The target is proteinase inhibitor I13, a small protein from asterid plants. The site spans part of a helix, the loop and strand after it, and neighboring loops.

Target sequence: MLHVLNAQSRMSSSGCKGKDSWPELVGAKGEAAATTIEKENPLVNAIVILEGTATTRDFRCDRVWVWVNHKGVVTRTPIIT

Starting antibody Fv: VH: QVQLQESGPGLVKPSETLSLTCTVSGFSDDLDLFHWVRQAPGKGLEWLGVIDNDGDAYYNTPFTSRLTISVDTSKNQFSLKLSSVTAADTAVYYCARLTPGYALHWGQGTLVTVSS VL: EIVLTQSPDFQSVTPKEKVTITCRASQSVSKFLHWYQQKPDQSPKLLIKHASELVSGIPSRFSGSGSGTDFTLTINSLEAEDAATYYCQQRAGARLTFGQGTKLEIK

Numbering is sequential along each chain. Antibody residues are marked VH or VL, and unmarked residues are the target's. At the start, VH faces Lys17, Lys39, Pro42 and Leu43, while VL reaches Glu38 and the stretch around Asn45. All structures and binding effects here are computed, and only experiments could confirm them.

Problem: VH Leu98 grazes Pro42. VL Arg91 forms a salt bridge with Glu38 and hydrogen bonds with Asn45 and the backbone of Pro42 and Val44. What follows from VH Leu98 to Ile plus VL Arg91 to Asn?

Solution: Predicted affinity falls, and no reliable pose emerges. Losing the salt bridge may matter, but either substitution could be responsible.

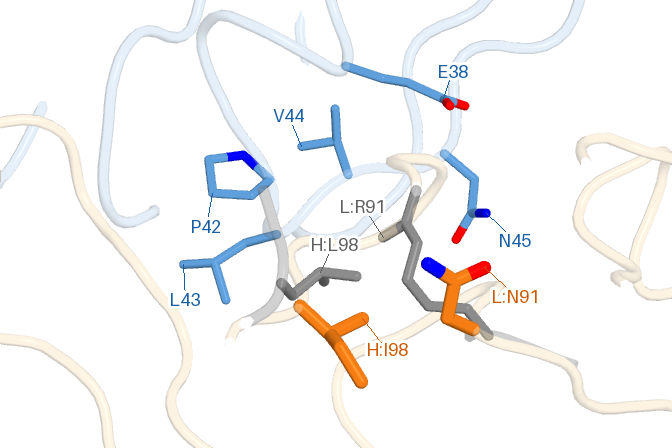
VH Leu98 to Ile and VL Arg91 to Asn on the earlier pose, with old side chains gray, new ones orange, and target Glu38 and Pro42 through Asn45 blue. Each close-up shows one of several predicted models, with close polar atoms joined by dashes; a bond that most other predictions lack is treated as absent in the text.

Problem: VH Leu33 rests against Pro42 and Leu43. What does VH Leu33 to Arg do?

Solution: Computed binding goes down. The pose is uncertain, but a charged side chain probably suits this hydrophobic patch poorly.

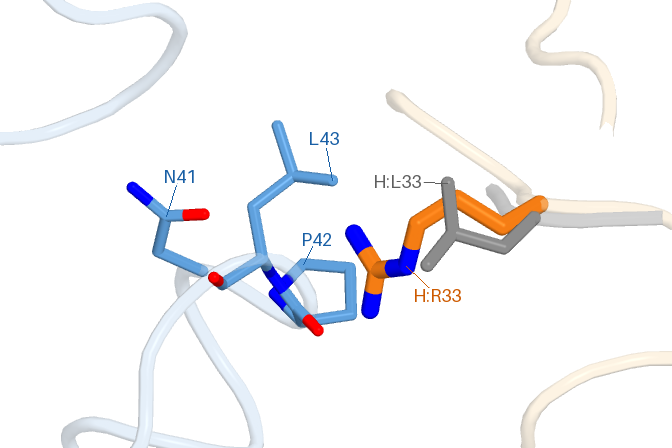
VH Leu33 to Arg on the earlier pose, near Pro42 and Leu43.

Problem: VL Gly93 lightly contacts Pro42, Leu43, Asn45 and Asp62. How does VL Gly93 to Met fare?

Solution: Predicted binding is weaker, with no dependable pose. There may be little room for a side chain.

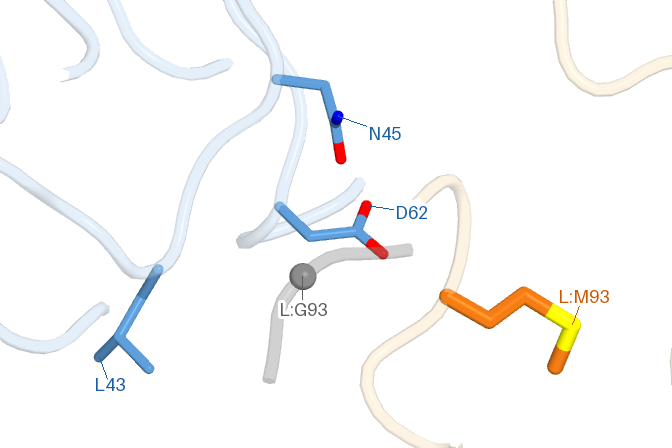
VL Gly93 to Met on the earlier pose, near Leu43, Asn45 and Asp62.

Problem: VL Arg91 pairs with Glu38, and VL Gly93 lies by Asn45. What about VL Arg91 to Ser with VL Gly93 to Tyr?

Solution: The pair is expected to reduce affinity. The pose is unresolved; lost charge and added bulk could each contribute.

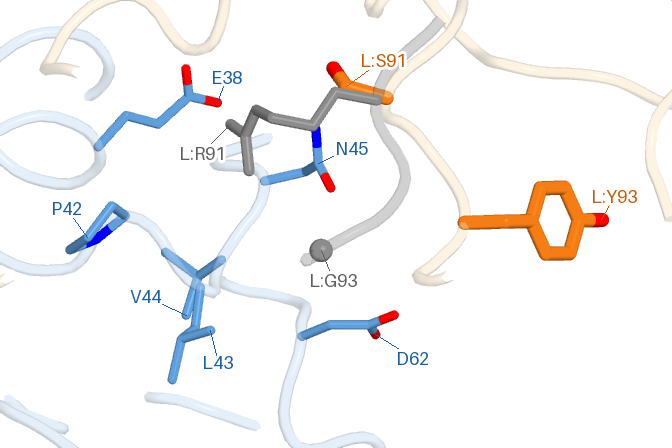
VL Arg91 to Ser and VL Gly93 to Tyr on the earlier pose, near Glu38, Asn45 and Asp62.

Problem: VL Arg91 engages both Glu38 and the target's loop backbone. What happens with VL Arg91 to Lys?

Solution: Predicted affinity rises, and this variant replaces the start as the current lead. Lysine keeps the salt bridge and the same hydrogen-bond partners. The contacts do not explain the gain, though its smaller charged tip may fit better.

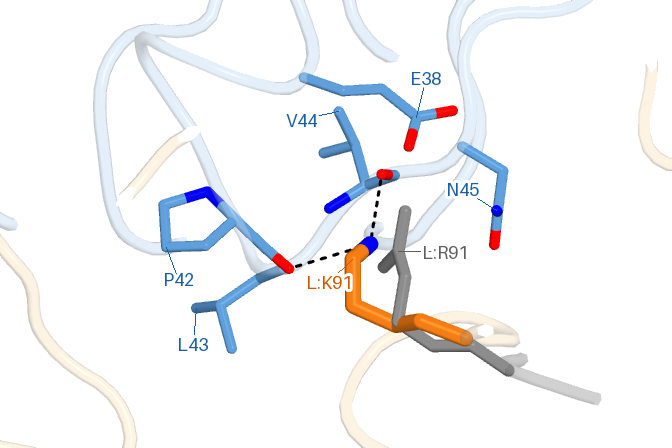
VL Arg91 to Lys, with Glu38 and Pro42 through Asn45.

Problem: In the current lead, the VL Gly93 backbone hydrogen-bonds to Asn45. What does VL Gly93 to Asp do?

Solution: Computed binding goes down sharply, leaving no reliable pose. As with methionine, crowding is plausible, and nearby Asp62 may also repel the acid.

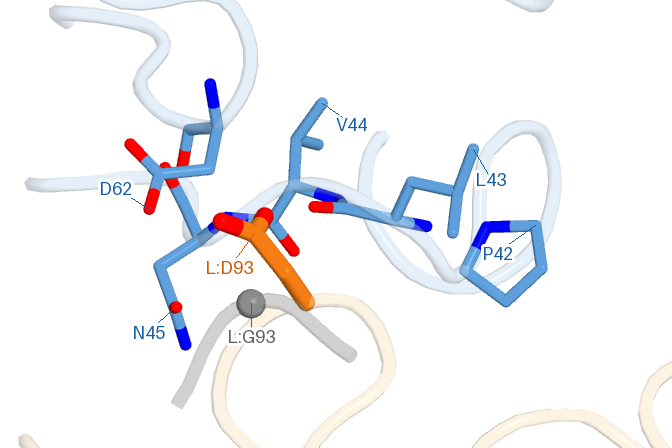
VL Gly93 to Asp on the earlier pose, near Asn45 and Asp62.

Problem: VL Ala92 just brushes Asn45. How does VL Ala92 to Met compare?

Solution: Predicted affinity is about unchanged, so the current lead stays. Methionine also only brushes Asn45, and the salt bridge from VL Lys91 to Glu38 is lost.

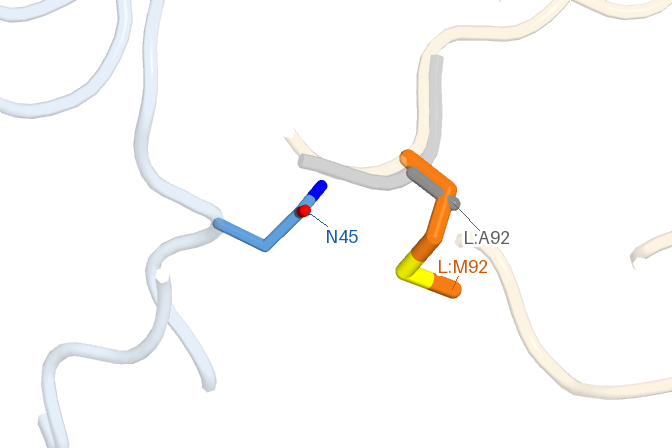
VL Ala92 to Met, with Asn45.

Problem: VL Phe32 lies against Ala34, Thr35 and Glu38 on the helix. What comes of VL Phe32 to His?

Solution: Computed binding holds roughly level, and the substitution is not kept. Histidine hydrogen-bonds to Glu38 and the Ala46 backbone, while VL Lys91 loses its salt bridge. These changes may cancel.

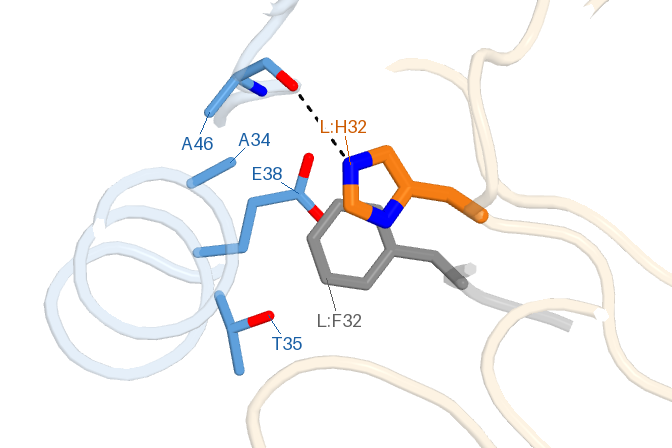
VL Phe32 to His, with Ala34, Thr35, Glu38 and Ala46.

Problem: VH Asp56 forms a salt bridge with Lys17. What is the effect of VH Asp56 to Gln?

Solution: Predicted binding is weaker. Neutral glutamine still hydrogen-bonds to Lys17, suggesting that the charge itself matters.

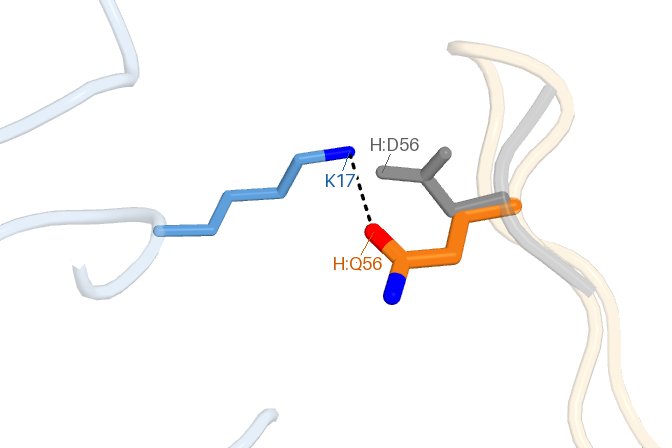
VH Asp56 to Gln, with Lys17.

Problem: VH Tyr102 makes marginal contact with Lys39. How does VH Tyr102 to Glu fare?

Solution: Computed binding goes up, making this the current lead. Glutamate has no stable target contact, so longer-range attraction to Lys39 is only a possible explanation.

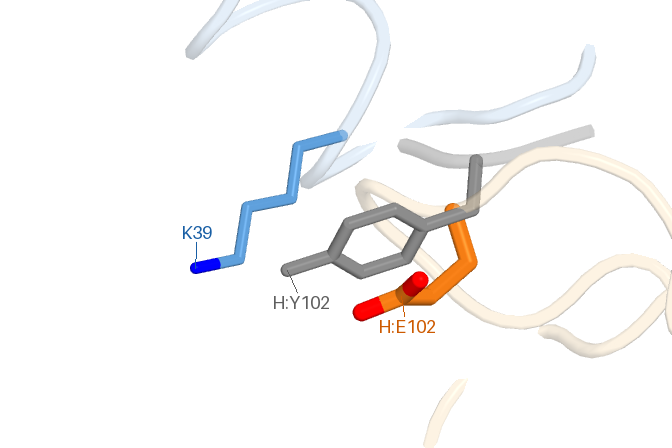
VH Tyr102 to Glu, with Lys39.

Problem: VH Pro100 grazes Lys39. What happens with VH Pro100 to Asp?

Solution: Predicted affinity falls steeply. Aspartate lies against Lys39, but the pose shifts. Proline's rigid ring may be needed to shape CDR-H3, the third VH binding loop.

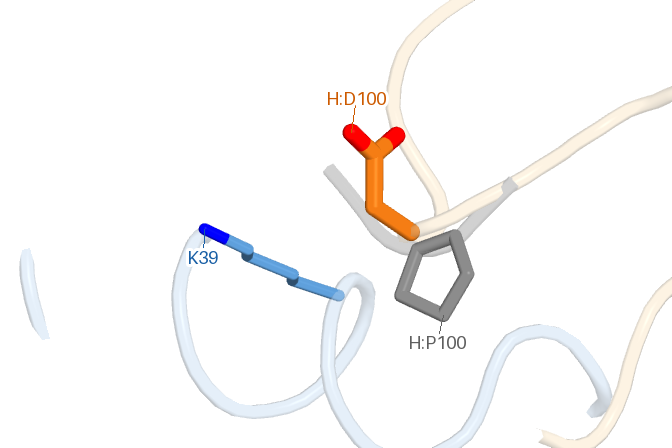
VH Pro100 to Asp, with Lys39.

Problem: VH Leu31 contacts Arg10, Lys17, Pro42 and Leu43, and VH Asp52 forms a salt bridge with Lys17. What about VH Leu31 to Val with VH Asp52 to Gln?

Solution: Together they are expected to reduce affinity. Valine retains only Pro42, while glutamine hydrogen-bonds to Lys17 and touches Leu43. Shorter reach, lost charge or both may be the cause.

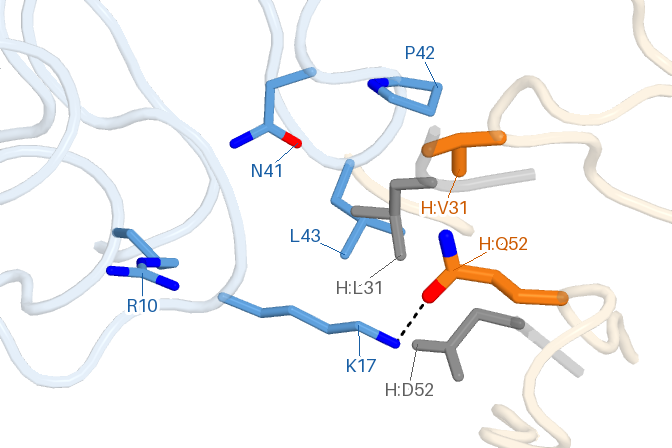
VH Leu31 to Val and VH Asp52 to Gln, with Arg10, Lys17, Pro42 and Leu43.

Problem: VL Phe32 covers Ala34, Thr35 and Glu38, and VL His50 skims Thr35. What follows from VL Phe32 to His plus VL His50 to Tyr?

Solution: Computed binding goes down, although the new histidine keeps those contacts and hydrogen-bonds to Thr35 and Glu38, and tyrosine meets Thr35 and Lys39. Since VL Phe32 to His was neutral earlier, suspicion falls on the tyrosine or the combination.

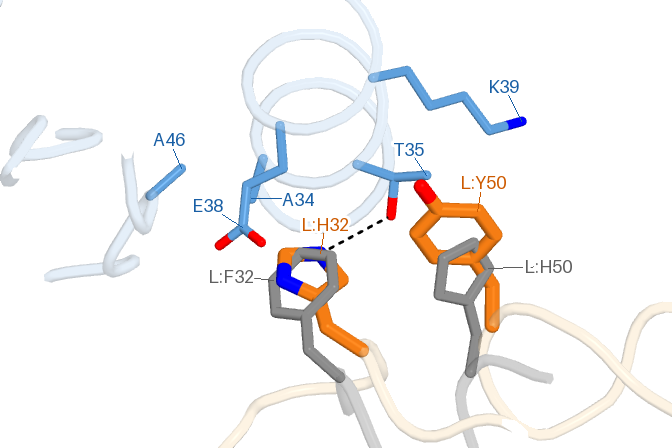
VL Phe32 to His and VL His50 to Tyr, with Ala34, Thr35, Glu38 and Lys39.

Problem: The VH Asp29 backbone hydrogen-bonds to Arg10. What does VH Asp29 to Pro do?

Solution: Predicted binding is weaker. The pose shifts: proline grazes His3, other VH residues reach Met1 and Leu2, and VH Leu31 and VH Leu33 lose Leu43. Proline may distort this loop.

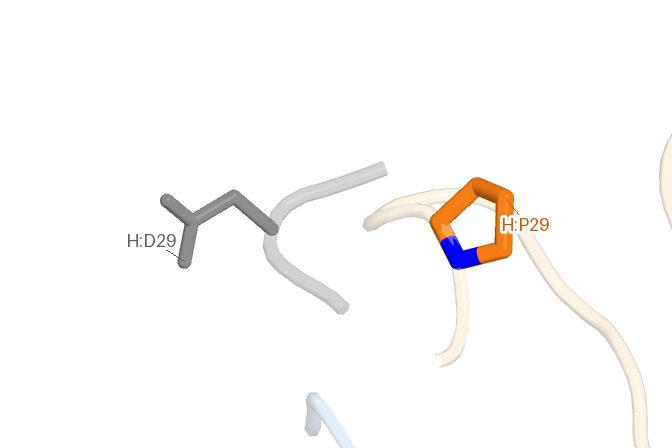
VH Asp29 to Pro, with the old binder laid onto the new pose.

Problem: VH Asp52 pairs with Lys17, while VH Ala103 has no lasting target contact. What comes of VH Asp52 to Ile with VH Ala103 to Arg?

Solution: Predicted binding is stronger, and both enter the current lead. Isoleucine nestles against Lys17 and Leu43, while arginine finds no steady partner. New packing joins VH Asp56 to Lys17, VH Leu98 to Pro42 and VH Pro100 to Glu40. A closer fit may outweigh the lost salt bridge, but neither substitution can be credited alone.

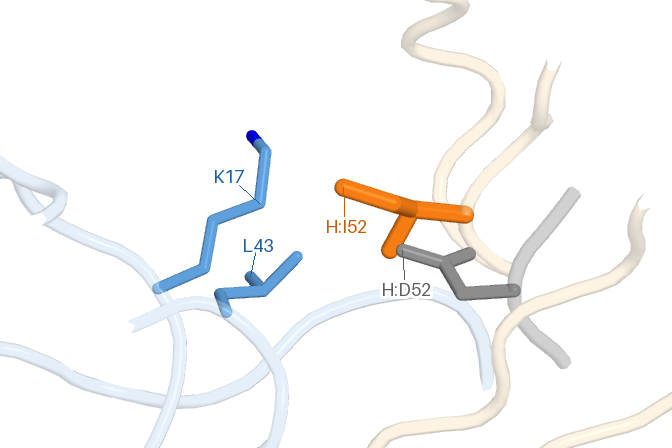
VH Asp52 to Ile, with Lys17 and Leu43.

Problem: VH Glu102 makes no persistent contact with the target. What is the effect of VH Glu102 to Tyr?

Solution: Predicted affinity falls sharply. Tyrosine has no stable contact either, but VH Pro100 loses Glu40 and Pro42, and VH Gly101 loses its backbone hydrogen bond with Lys39. Glutamate probably helps indirectly by positioning CDR-H3.

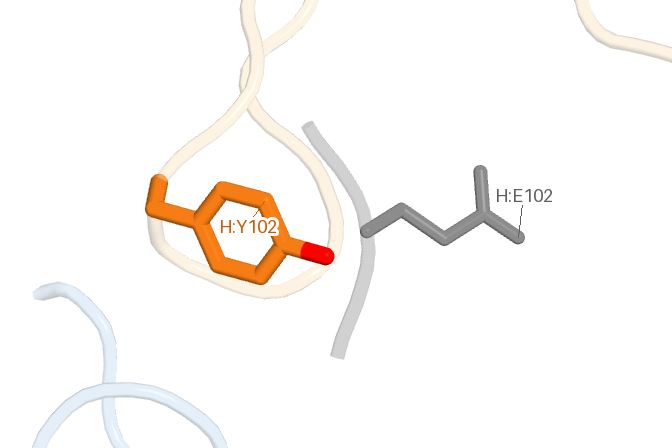
VH Glu102 to Tyr, with the old binder laid onto the new pose.

Problem: VH Gly101 and Lys39 share a backbone-to-backbone hydrogen bond. How does VH Gly101 to Ser compare?

Solution: Computed binding goes down. That bond disappears, as does the packing of VH Pro100 against Glu40 and Pro42. The loop may need a conformation that glycine adopts more easily.

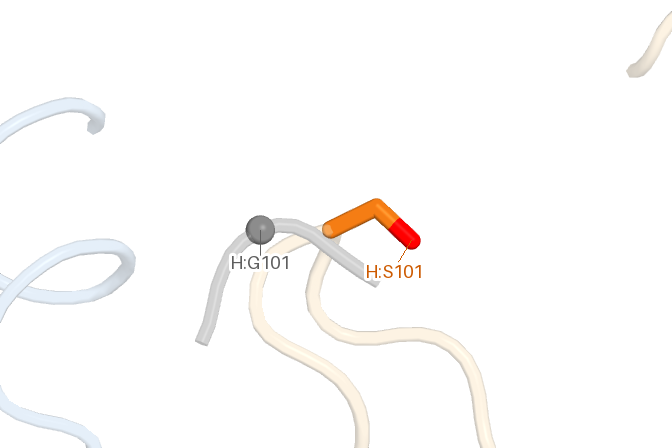
VH Gly101 to Ser, with the old binder laid onto the new pose.

Problem: VH Asp56 now lies against Lys17 as well as pairing with its charge. What happens with VH Asp56 to Val?

Solution: This is expected to reduce affinity. Valine scarcely reaches Lys17 and, like glutamine, cannot form the salt bridge, which likely explains both results.

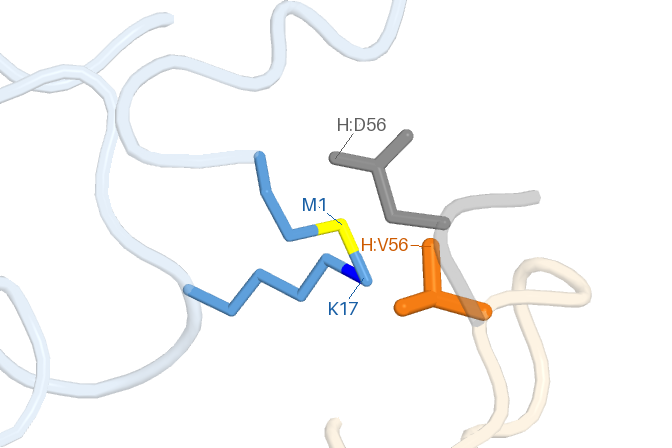
VH Asp56 to Val, with Met1 and Lys17.

The best design overall combines VL Arg91 to Lys, VH Tyr102 to Glu, VH Asp52 to Ile and VH Ala103 to Arg. Its predicted binding is far stronger than the start's, and its interface is modelled with confidence.

Final sequences: VH: QVQLQESGPGLVKPSETLSLTCTVSGFSDDLDLFHWVRQAPGKGLEWLGVIINDGDAYYNTPFTSRLTISVDTSKNQFSLKLSSVTAADTAVYYCARLTPGERLHWGQGTLVTVSS VL: EIVLTQSPDFQSVTPKEKVTITCRASQSVSKFLHWYQQKPDQSPKLLIKHASELVSGIPSRFSGSGSGTDFTLTINSLEAEDAATYYCQQKAGARLTFGQGTKLEIK

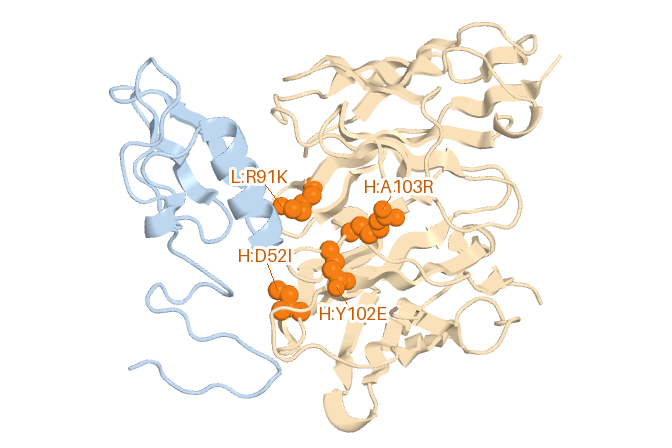
The final complex, with the target pale blue, the binder pale orange and side chains that differ from the start as orange spheres.

Against this target, the predictions favor a hydrophobic center flanked by complementary charges. Leucines at VH 31, 33 and 98 cover the Pro42 and Leu43 patch, joined by VH Ile52, which is tested only alongside VH Arg103. On one side, VH Asp54 and VH Asp56 pair with Lys17. On the other, VL Lys91 engages Glu38 and the loop backbone, while the rings of VL Phe32 and VL His50 meet the helix.

The predictions also favor residues that appear to shape the loops: VH Pro100, VH Gly101, VH Glu102 and VL Gly93. They argue against arginine at VH 33, proline at VH 29, tyrosine at VH 102, removing the charge at VH 56, and adding a side chain to either of those glycines.